Student: What are the sequences?

Tutor: The target is an antibiotic biosynthesis monooxygenase from Rubinisphaera, or possibly one domain of it: MFVINVILQVNNADDVSEVRDNLRRAGQLSRTEPGCHLFEVCQDQNNPQTFLLCERWESKQAWEVHREAEAFTTIYQPLVLPKVERTPYFCDLIE

The starting binder is a nanobody of 118 residues: EVQLVESGGGLVQAGGSLRLSCAASGSITNSLYMRWYRQAPGKQRELVASIASDGTIKYVDSVKGRFTISRDNAENTLYLQMNSLKPEDTAVYYCWDQPFDLSLPPYWGQGTQVTVSS

Here is the predicted structure of the unmutated complex.
Amino acid sequence: MFVINVILQVNNADDVSEVRDNLRRAGQLSRTEPGCHLFEVCQDQNNPQTFLLCERWESKQAWEVHREAEAFTTIYQPLVLPKVERTPYFCDLIE
Amino acid sequence: EVQLVESGGGLVQAGGSLRLSCAASGSITNSLYMRWYRQAPGKQRELVASIASDGTIKYVDSVKGRFTISRDNAENTLYLQMNSLKPEDTAVYYCWDQPFDLSLPPYWGQGTQVTVSS
Repeated sequence: MFVINVILQVNNADDVSEVRDNLRRAGQLSRTEPGCHLFEVCQDQNNPQTFLLCERWESKQAWEVHREAEAFTTIYQPLVLPKVERTPYFCDLIE
Repeated sequence: EVQLVESGGGLVQAGGSLRLSCAASGSITNSLYMRWYRQAPGKQRELVASIASDGTIKYVDSVKGRFTISRDNAENTLYLQMNSLKPEDTAVYYCWDQPFDLSLPPYWGQGTQVTVSS
């Protein structure tokens, strides 16, 4: 199990709706990818500019393939990453 | 780990200019984005300018036409030319680097103070 959690801080409040919509689309596509066990997109209730991506992949290799797939290459990288600070956490699953 | 060191801040009168530099310890050709953020006292940190690896540049509206971001790959340095400075530009300015390798975290500089007096 390869576990990654990502905090995204949207740079400009005016981009929040666009980023949220694009993260929804990217999440929907990512969940259909081979080896995706979990892909959840969450928005902080207190700070709408803060999003969390909760990801579980069958293996590191599955996650590397994801970075070349439609969700990542056509949505996340071109439409989300330009508008956010990204902080990844590669995790050991305790529970 | 890449270290980022900002310089060029200082005290300047309104209408004046400053050029900020951010020296990187590693090659900035490995950067997907390099950016300047700023934080004024009592405010949240905000994006000022961003330059992507493909040369695409973006600015926050409040600095468009006055600030210019650029990079020199040979010197591993990011610049921010700030013209027509206003008191509201007073802040600590931070350099930020997101590598192409998304398994690496972004890197932050320690910041340089810019103070614009009336």

Numbering runs sequentially along each chain rather than following an antibody scheme. All the structures and binding outcomes here are computer predictions, not measurements.

Student: Where does the nanobody sit?

Tutor: Along a stretch where the target passes from a helix, carrying L81 and P82, into a strand carrying V84, E85 and R86. The binder's CDR1 meets that junction through Y33 and R35, while CDR3 reaches R86 and the helical residues W63 and F72. The binder's framework also takes part: Y37 and L47 lie against the target's loop residue N11, and R45 forms a salt bridge with its E85.

Each variant is compared with the template, meaning the best design so far.

Student: Does Y33I make the binder–target association less stable?

Tutor: Yes, the predicted association is far less stable. Y33, in CDR1, rests against the target's L81 and P82, but with isoleucine there the binder has no reliable modelled position. Isoleucine is hydrophobic too, yet it is shorter and branched, so it probably cannot replace a broad, flat ring on that surface. The template keeps Y33.

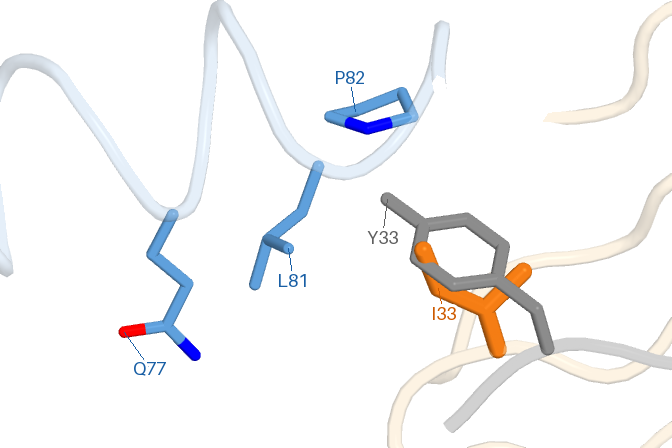
Y33I near the target's Q77, L81 and P82, with the old side chain gray, the new one orange and target residues blue. Throughout, dashed lines are the polar contacts of just the one model drawn; the text goes by what most predictions agree on, which may be fewer bonds.

Student: In which direction does F100E push binding?

Tutor: Upward, in the prediction, so this variant becomes the template. Neither phenylalanine nor glutamate at this CDR3 position keeps a steady contact with the target, so contacts don't explain the gain. A charged side chain may simply suit a spot outside the interface better than a greasy ring does.

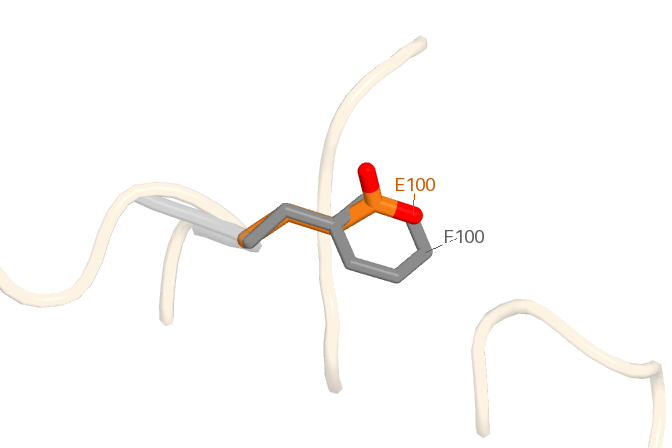
F100E, with no target residue close enough to be drawn.

Student: True or false: R35S would boost the binder's affinity for the target.

Tutor: False; predicted affinity falls sharply, and the complex has no dependable pose. R35, in CDR1, hydrogen-bonds to the backbone of the target's L81, P82 and V84. The end of a helix typically leaves carbonyl oxygens exposed, and arginine's guanidinium group can donate to several at once. Serine is presumably much too short to do that job, and R35 stays.

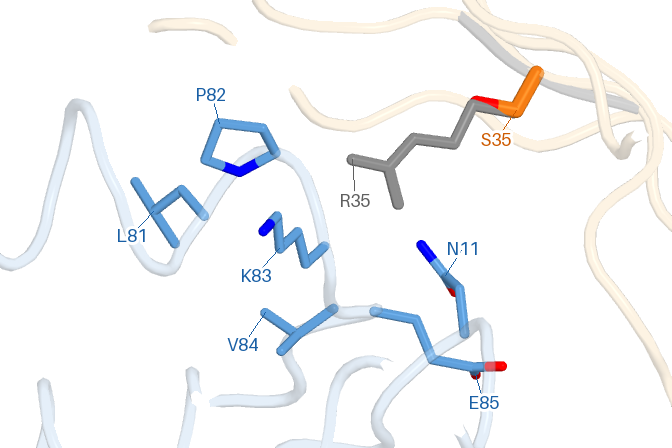
R35S laid onto the earlier design's pose, with the target's N11 and L81 through E85.

Student: Is it true that K58E would leave binding to the target unaffected?

Tutor: No, binding is predicted to rise. K58, in CDR2, has no consistent contact with the target, and glutamate only grazes the target's P82. So light a touch is not much of an explanation. Reversing the charge might improve the electrostatics at the rim of the interface, but no salt bridge appears. The template now carries F100E+K58E.

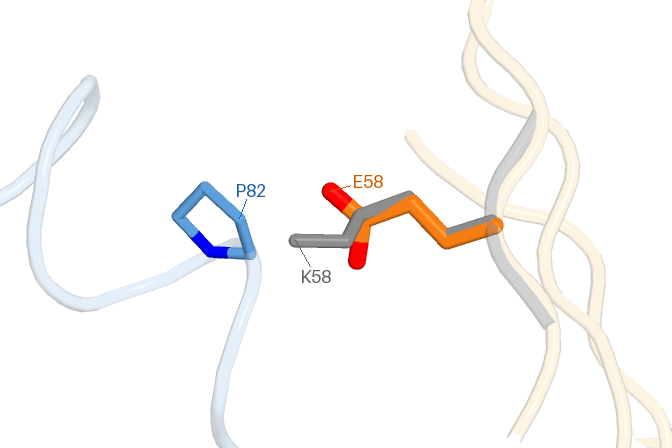
K58E beside the target's P82.

Student: What do you predict P105R does for target engagement?

Tutor: Engagement is probably stronger. The proline, in CDR3, only brushes the target's P88. Arginine lies along the target's T87, P88 and Y89 and hydrogen-bonds to the backbone of P88. Elsewhere, the binder's Y37 gains contact with the target's E85, and its S103 with F90.

A long side chain with a polar tip suits an exposed strand, which offers both a surface to lie on and backbone groups to pair with. Extending the interface this way may contribute to the gain, as may freeing the loop from proline's constraint. The template becomes F100E+K58E+P105R.

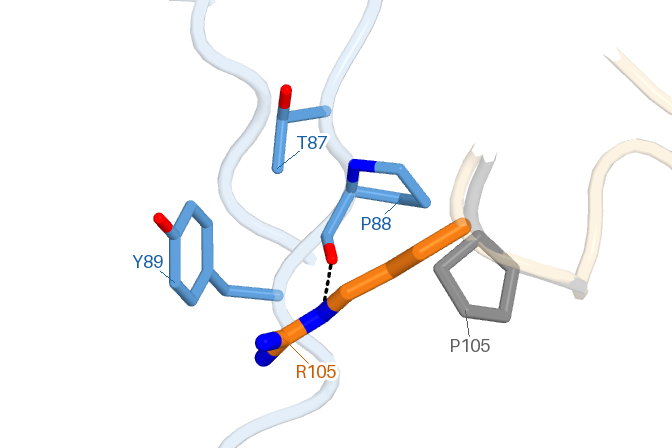
P105R with the target's T87, P88 and Y89.

Student: Would Y33Q make the association less stable?

Tutor: Yes, much less stable in the model. Where tyrosine sits firmly on the target's L81 and P82, glutamine hardly reaches them, and the binder's W96 also loses its contact with the target's E85. With both a hydrophobic and a polar replacement faring badly, the likely requirement is the aromatic ring, a natural partner for leucine and proline. Y33 remains.

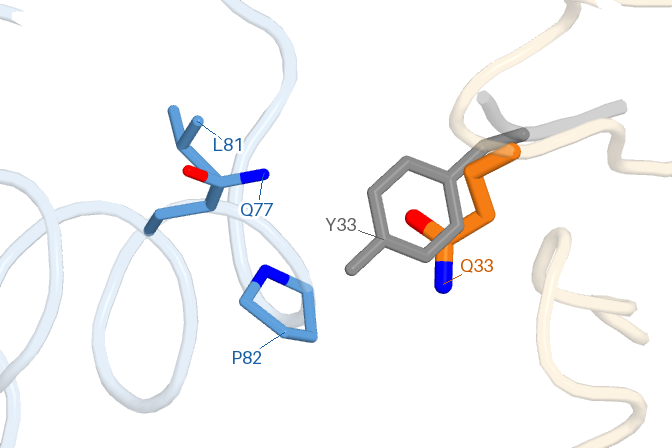
Y33Q with the target's Q77, L81 and P82.

Student: Which way does P106S push binding?

Tutor: Downward, by the prediction. P106, in CDR3, nestles against the target's R86, whereas serine makes a hydrogen bond to that residue's backbone. Meanwhile, the binder's S103 loses the target's F90, and R105 loses both its contact with T87 and its hydrogen bond to P88. Proline's rigidity may hold the neighboring residues in place, which a new hydrogen bond apparently cannot make up for. The template keeps P106.

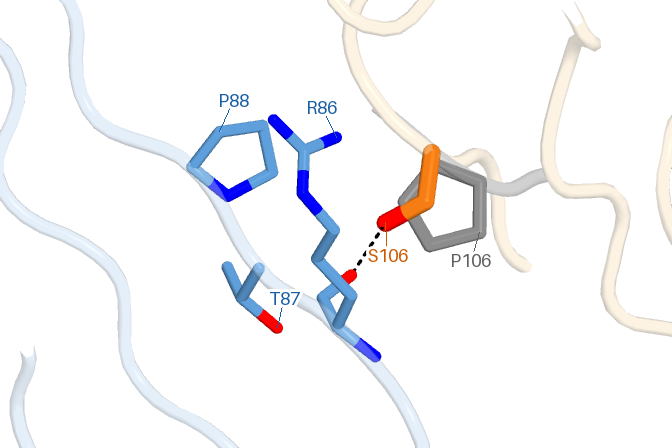
P106S with the target's R86, T87 and P88.

Student: True or false: P106Y would raise affinity.

Tutor: False; computed affinity drops a long way. Proline's contact with the target's R86 gives way to a complex that cannot be placed with confidence. Like serine, tyrosine removes the backbone constraint, and it also adds bulk next to the target's strand. That might explain why it does worse, though there are no trustworthy contacts to check. The mutation is dropped.

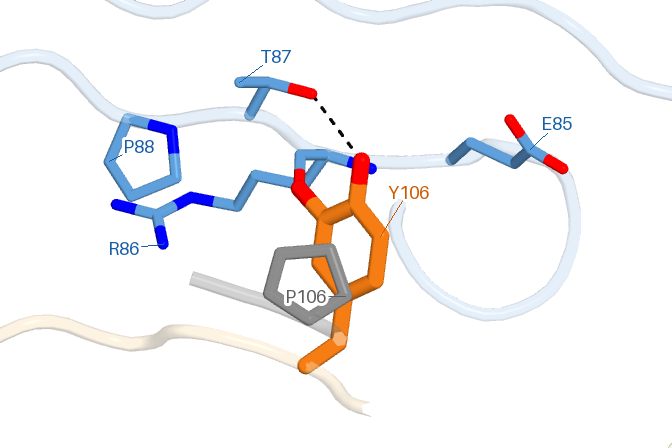
P106Y with the target's E85, R86, T87 and P88.

Student: Would R35K leave binding unaffected?

Tutor: No, predicted binding drops steeply, and no convincing pose remains. Lysine keeps the positive charge and much of the length, but it ends in a compact amino group. It probably cannot span the backbone of the target's L81, P82 and V84 as the flat guanidinium does. Charge alone seems insufficient, so the template retains arginine.

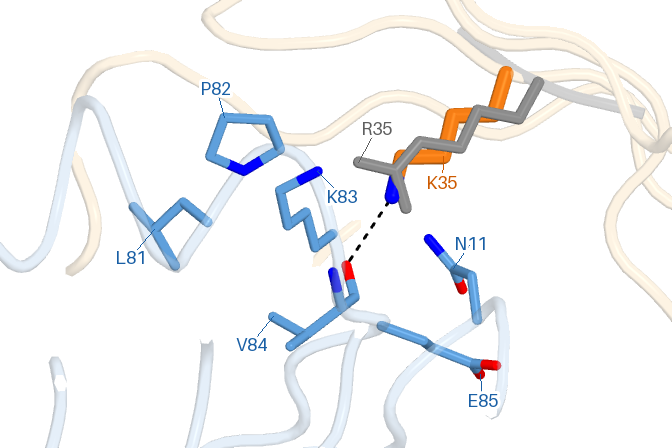
R35K with the target's N11 and L81 through E85.

Student: What consequence do you expect from R105H?

Tutor: Probably weaker engagement. Yet histidine, like arginine, lies against the target's T87, P88 and Y89 and hydrogen-bonds to the P88 backbone, so the contacts don't account for the difference. Arginine's charge or flexibility could matter, since histidine is stiffer and mostly neutral. This also suggests that those contacts are only part of arginine's advantage over proline. R105 is kept.

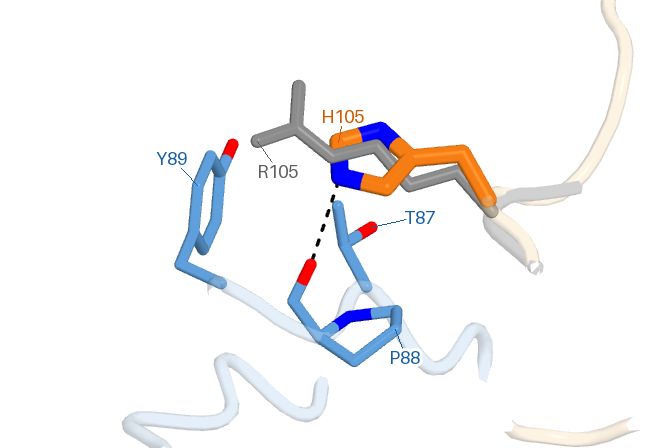
R105H with the target's T87, P88 and Y89.

Student: Does S103A destabilize the association?

Tutor: No, predicted stability is about the same. At this CDR3 position, serine and alanine both sit against the target's W63 and F90. The hydroxyl appears dispensable, which makes sense for a small residue resting on aromatic side chains. With no clear gain, the template keeps serine.

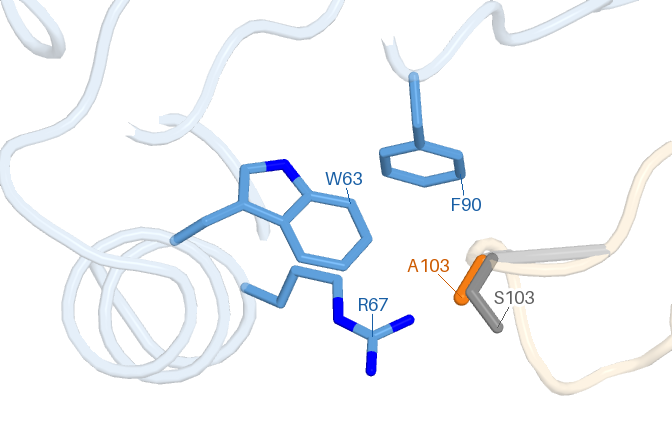
S103A with the target's W63, R67 and F90.

Student: In which direction does R35L move binding?

Tutor: Far downward, according to the model, which finds no credible placement for the binder. Leucine might look like a match for the target's L81 and P82, but what arginine binds there, and at V84, is polar backbone. A hydrocarbon side chain cannot donate hydrogen bonds and would likely leave those groups without a partner. The template is unchanged.

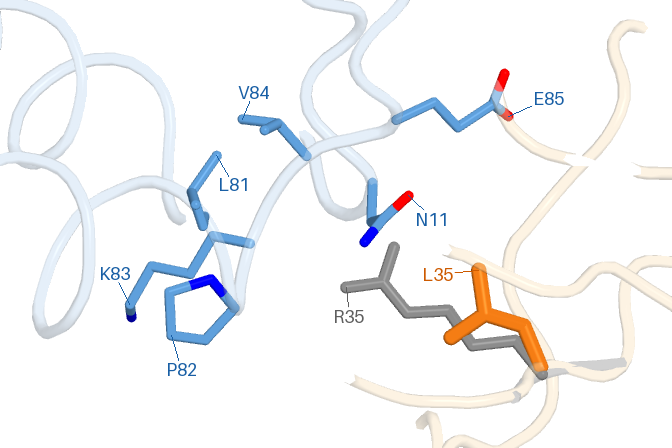
R35L laid onto the earlier design's pose, with the target's N11 and L81 through E85.

Student: True or false: S103W would improve affinity.

Tutor: False; affinity is expected to go down. Tryptophan keeps serine's contacts with the target's W63 and F90 and reaches F2 and K60 as well, but the binder's R105 comes away from the target's T87. Since alanine is tolerated, the trouble is probably bulk nudging the loop out of position. Touching more of the target need not mean fitting it better, and S103 stays.

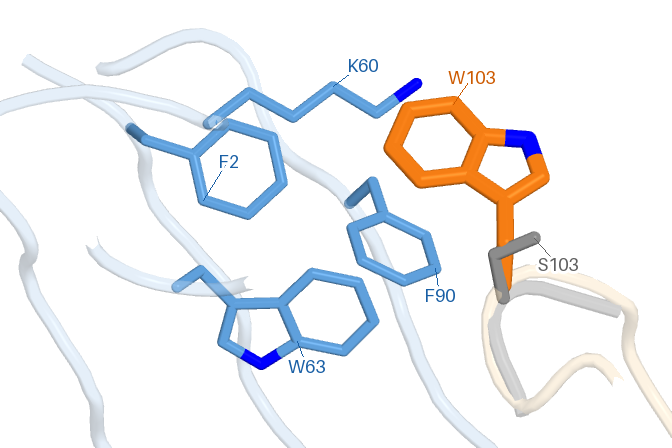
S103W with the target's F2, K60, W63 and F90.

Student: Is it true that Q98D would make no difference to binding?

Tutor: No, binding is predicted to drop. Q98, in CDR3, only skims the target's R86, while aspartate forms a salt bridge with it. The binder's L104 also gains a backbone hydrogen bond to R86, and its P106 gains contact with the target's P88. However, S103 loses the target's F90, and R105 loses T87.

One reading is that the salt bridge draws CDR3 into a less favorable arrangement. Pairing charges also costs them some of their hydration, so an exposed bridge may bring little net benefit. The template keeps Q98.

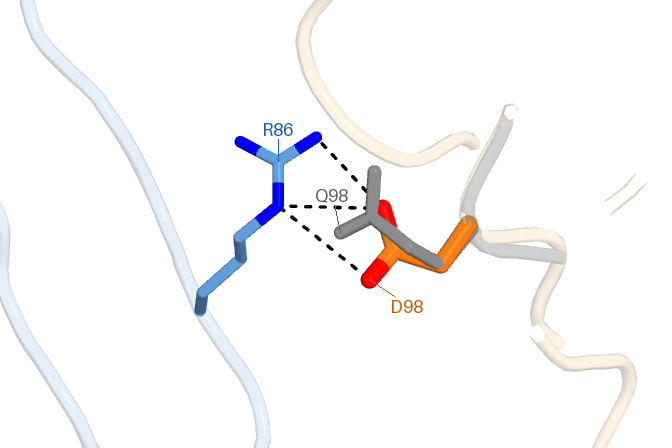
Q98D with the target's R86.

Student: What is the prediction for L102N and target engagement?

Tutor: Engagement is likely to be weaker. In the template, this CDR3 leucine fits against the target's F72, L81 and R86, and makes a backbone hydrogen bond to R86. Asparagine preserves the R86 interactions but gives up F72 and L81. The binder's Y37 also loses the target's E85, and R105 loses T87. The two side chains are similar in size, so the loss probably comes from putting a polar amide against a hydrophobic patch. L102 is retained.

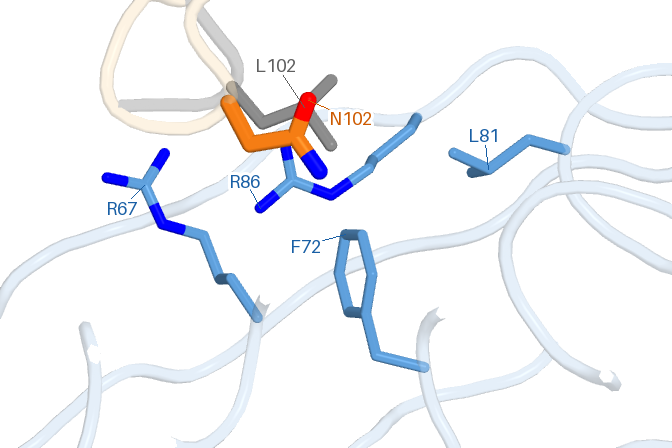
L102N with the target's R67, F72, L81 and R86.

Student: Does R35Q make the association less stable?

Tutor: Yes, far less stable in the prediction, with the binding pose left uncertain. Glutamine can donate hydrogen bonds, but it is shorter than arginine and uncharged, and it presumably cannot reproduce the grip on the backbone of the target's L81, P82 and V84. Together with serine, lysine and leucine, it suggests that this position needs arginine's combination of reach, charge and donor geometry. R35 stays.

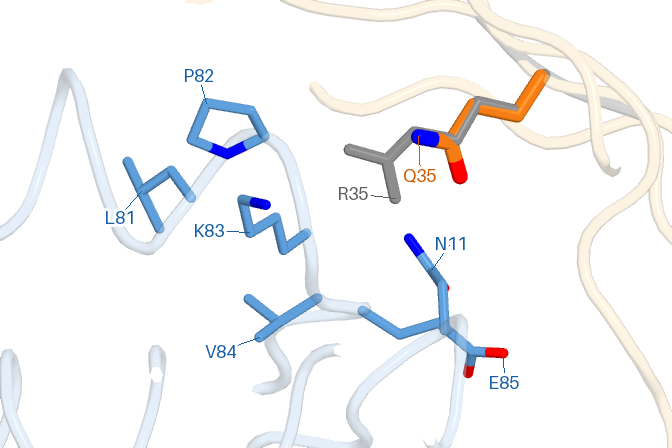
R35Q laid onto the earlier design's pose, with the target's N11 and L81 through E85.

Student: Which design is best overall?

Tutor: The one with F100E+K58E+P105R. It has a confidently modelled interface and is predicted to bind far better than the starting nanobody.

Its sequence is: EVQLVESGGGLVQAGGSLRLSCAASGSITNSLYMRWYRQAPGKQRELVASIASDGTIEYVDSVKGRFTISRDNAENTLYLQMNSLKPEDTAVYYCWDQPEDLSLRPYWGQGTQVTVSS

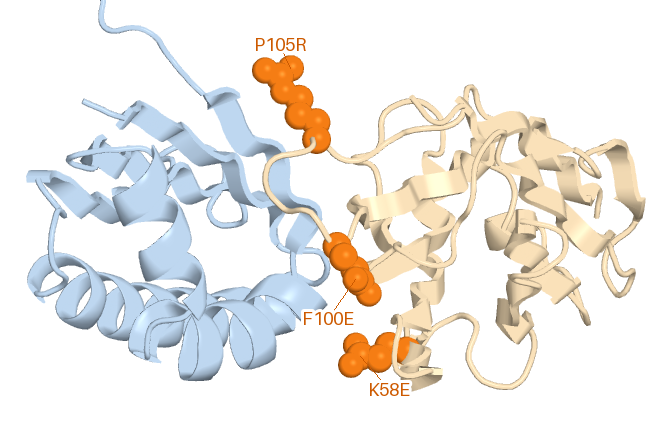
The whole final complex, with the target pale blue, the binder pale orange and the side chains that differ from the start as orange spheres.

Student: What does this target want from a binder?

Tutor: At the target's helix-to-strand junction, the predictions favor an aromatic ring at binder position 33 to cover L81 and P82, and arginine at 35 to hydrogen-bond to the backbone. Every replacement tried at either position carries a large predicted cost.

In CDR3, they favor a hydrophobic leucine at 102 against the target's F72 and L81, and a small residue at 103 against W63 and F90. They also prefer arginine at 105 along T87 to Y89, and proline at 106 against R86. Glutamate is favored at binder positions 58 and 100, for reasons the contacts leave open. The binder's Y37, R45, L47, W96 and W108 complete the interface around the target's N11 and E85, but no variant tests them.

The predictions argue against bulk at 103 or 106, a polar residue at 102 and histidine at 105. They also discourage gaining a hydrogen bond or salt bridge to the target's R86, as with serine at 106 or aspartate at 98, when it costs CDR3 its contacts farther along the strand.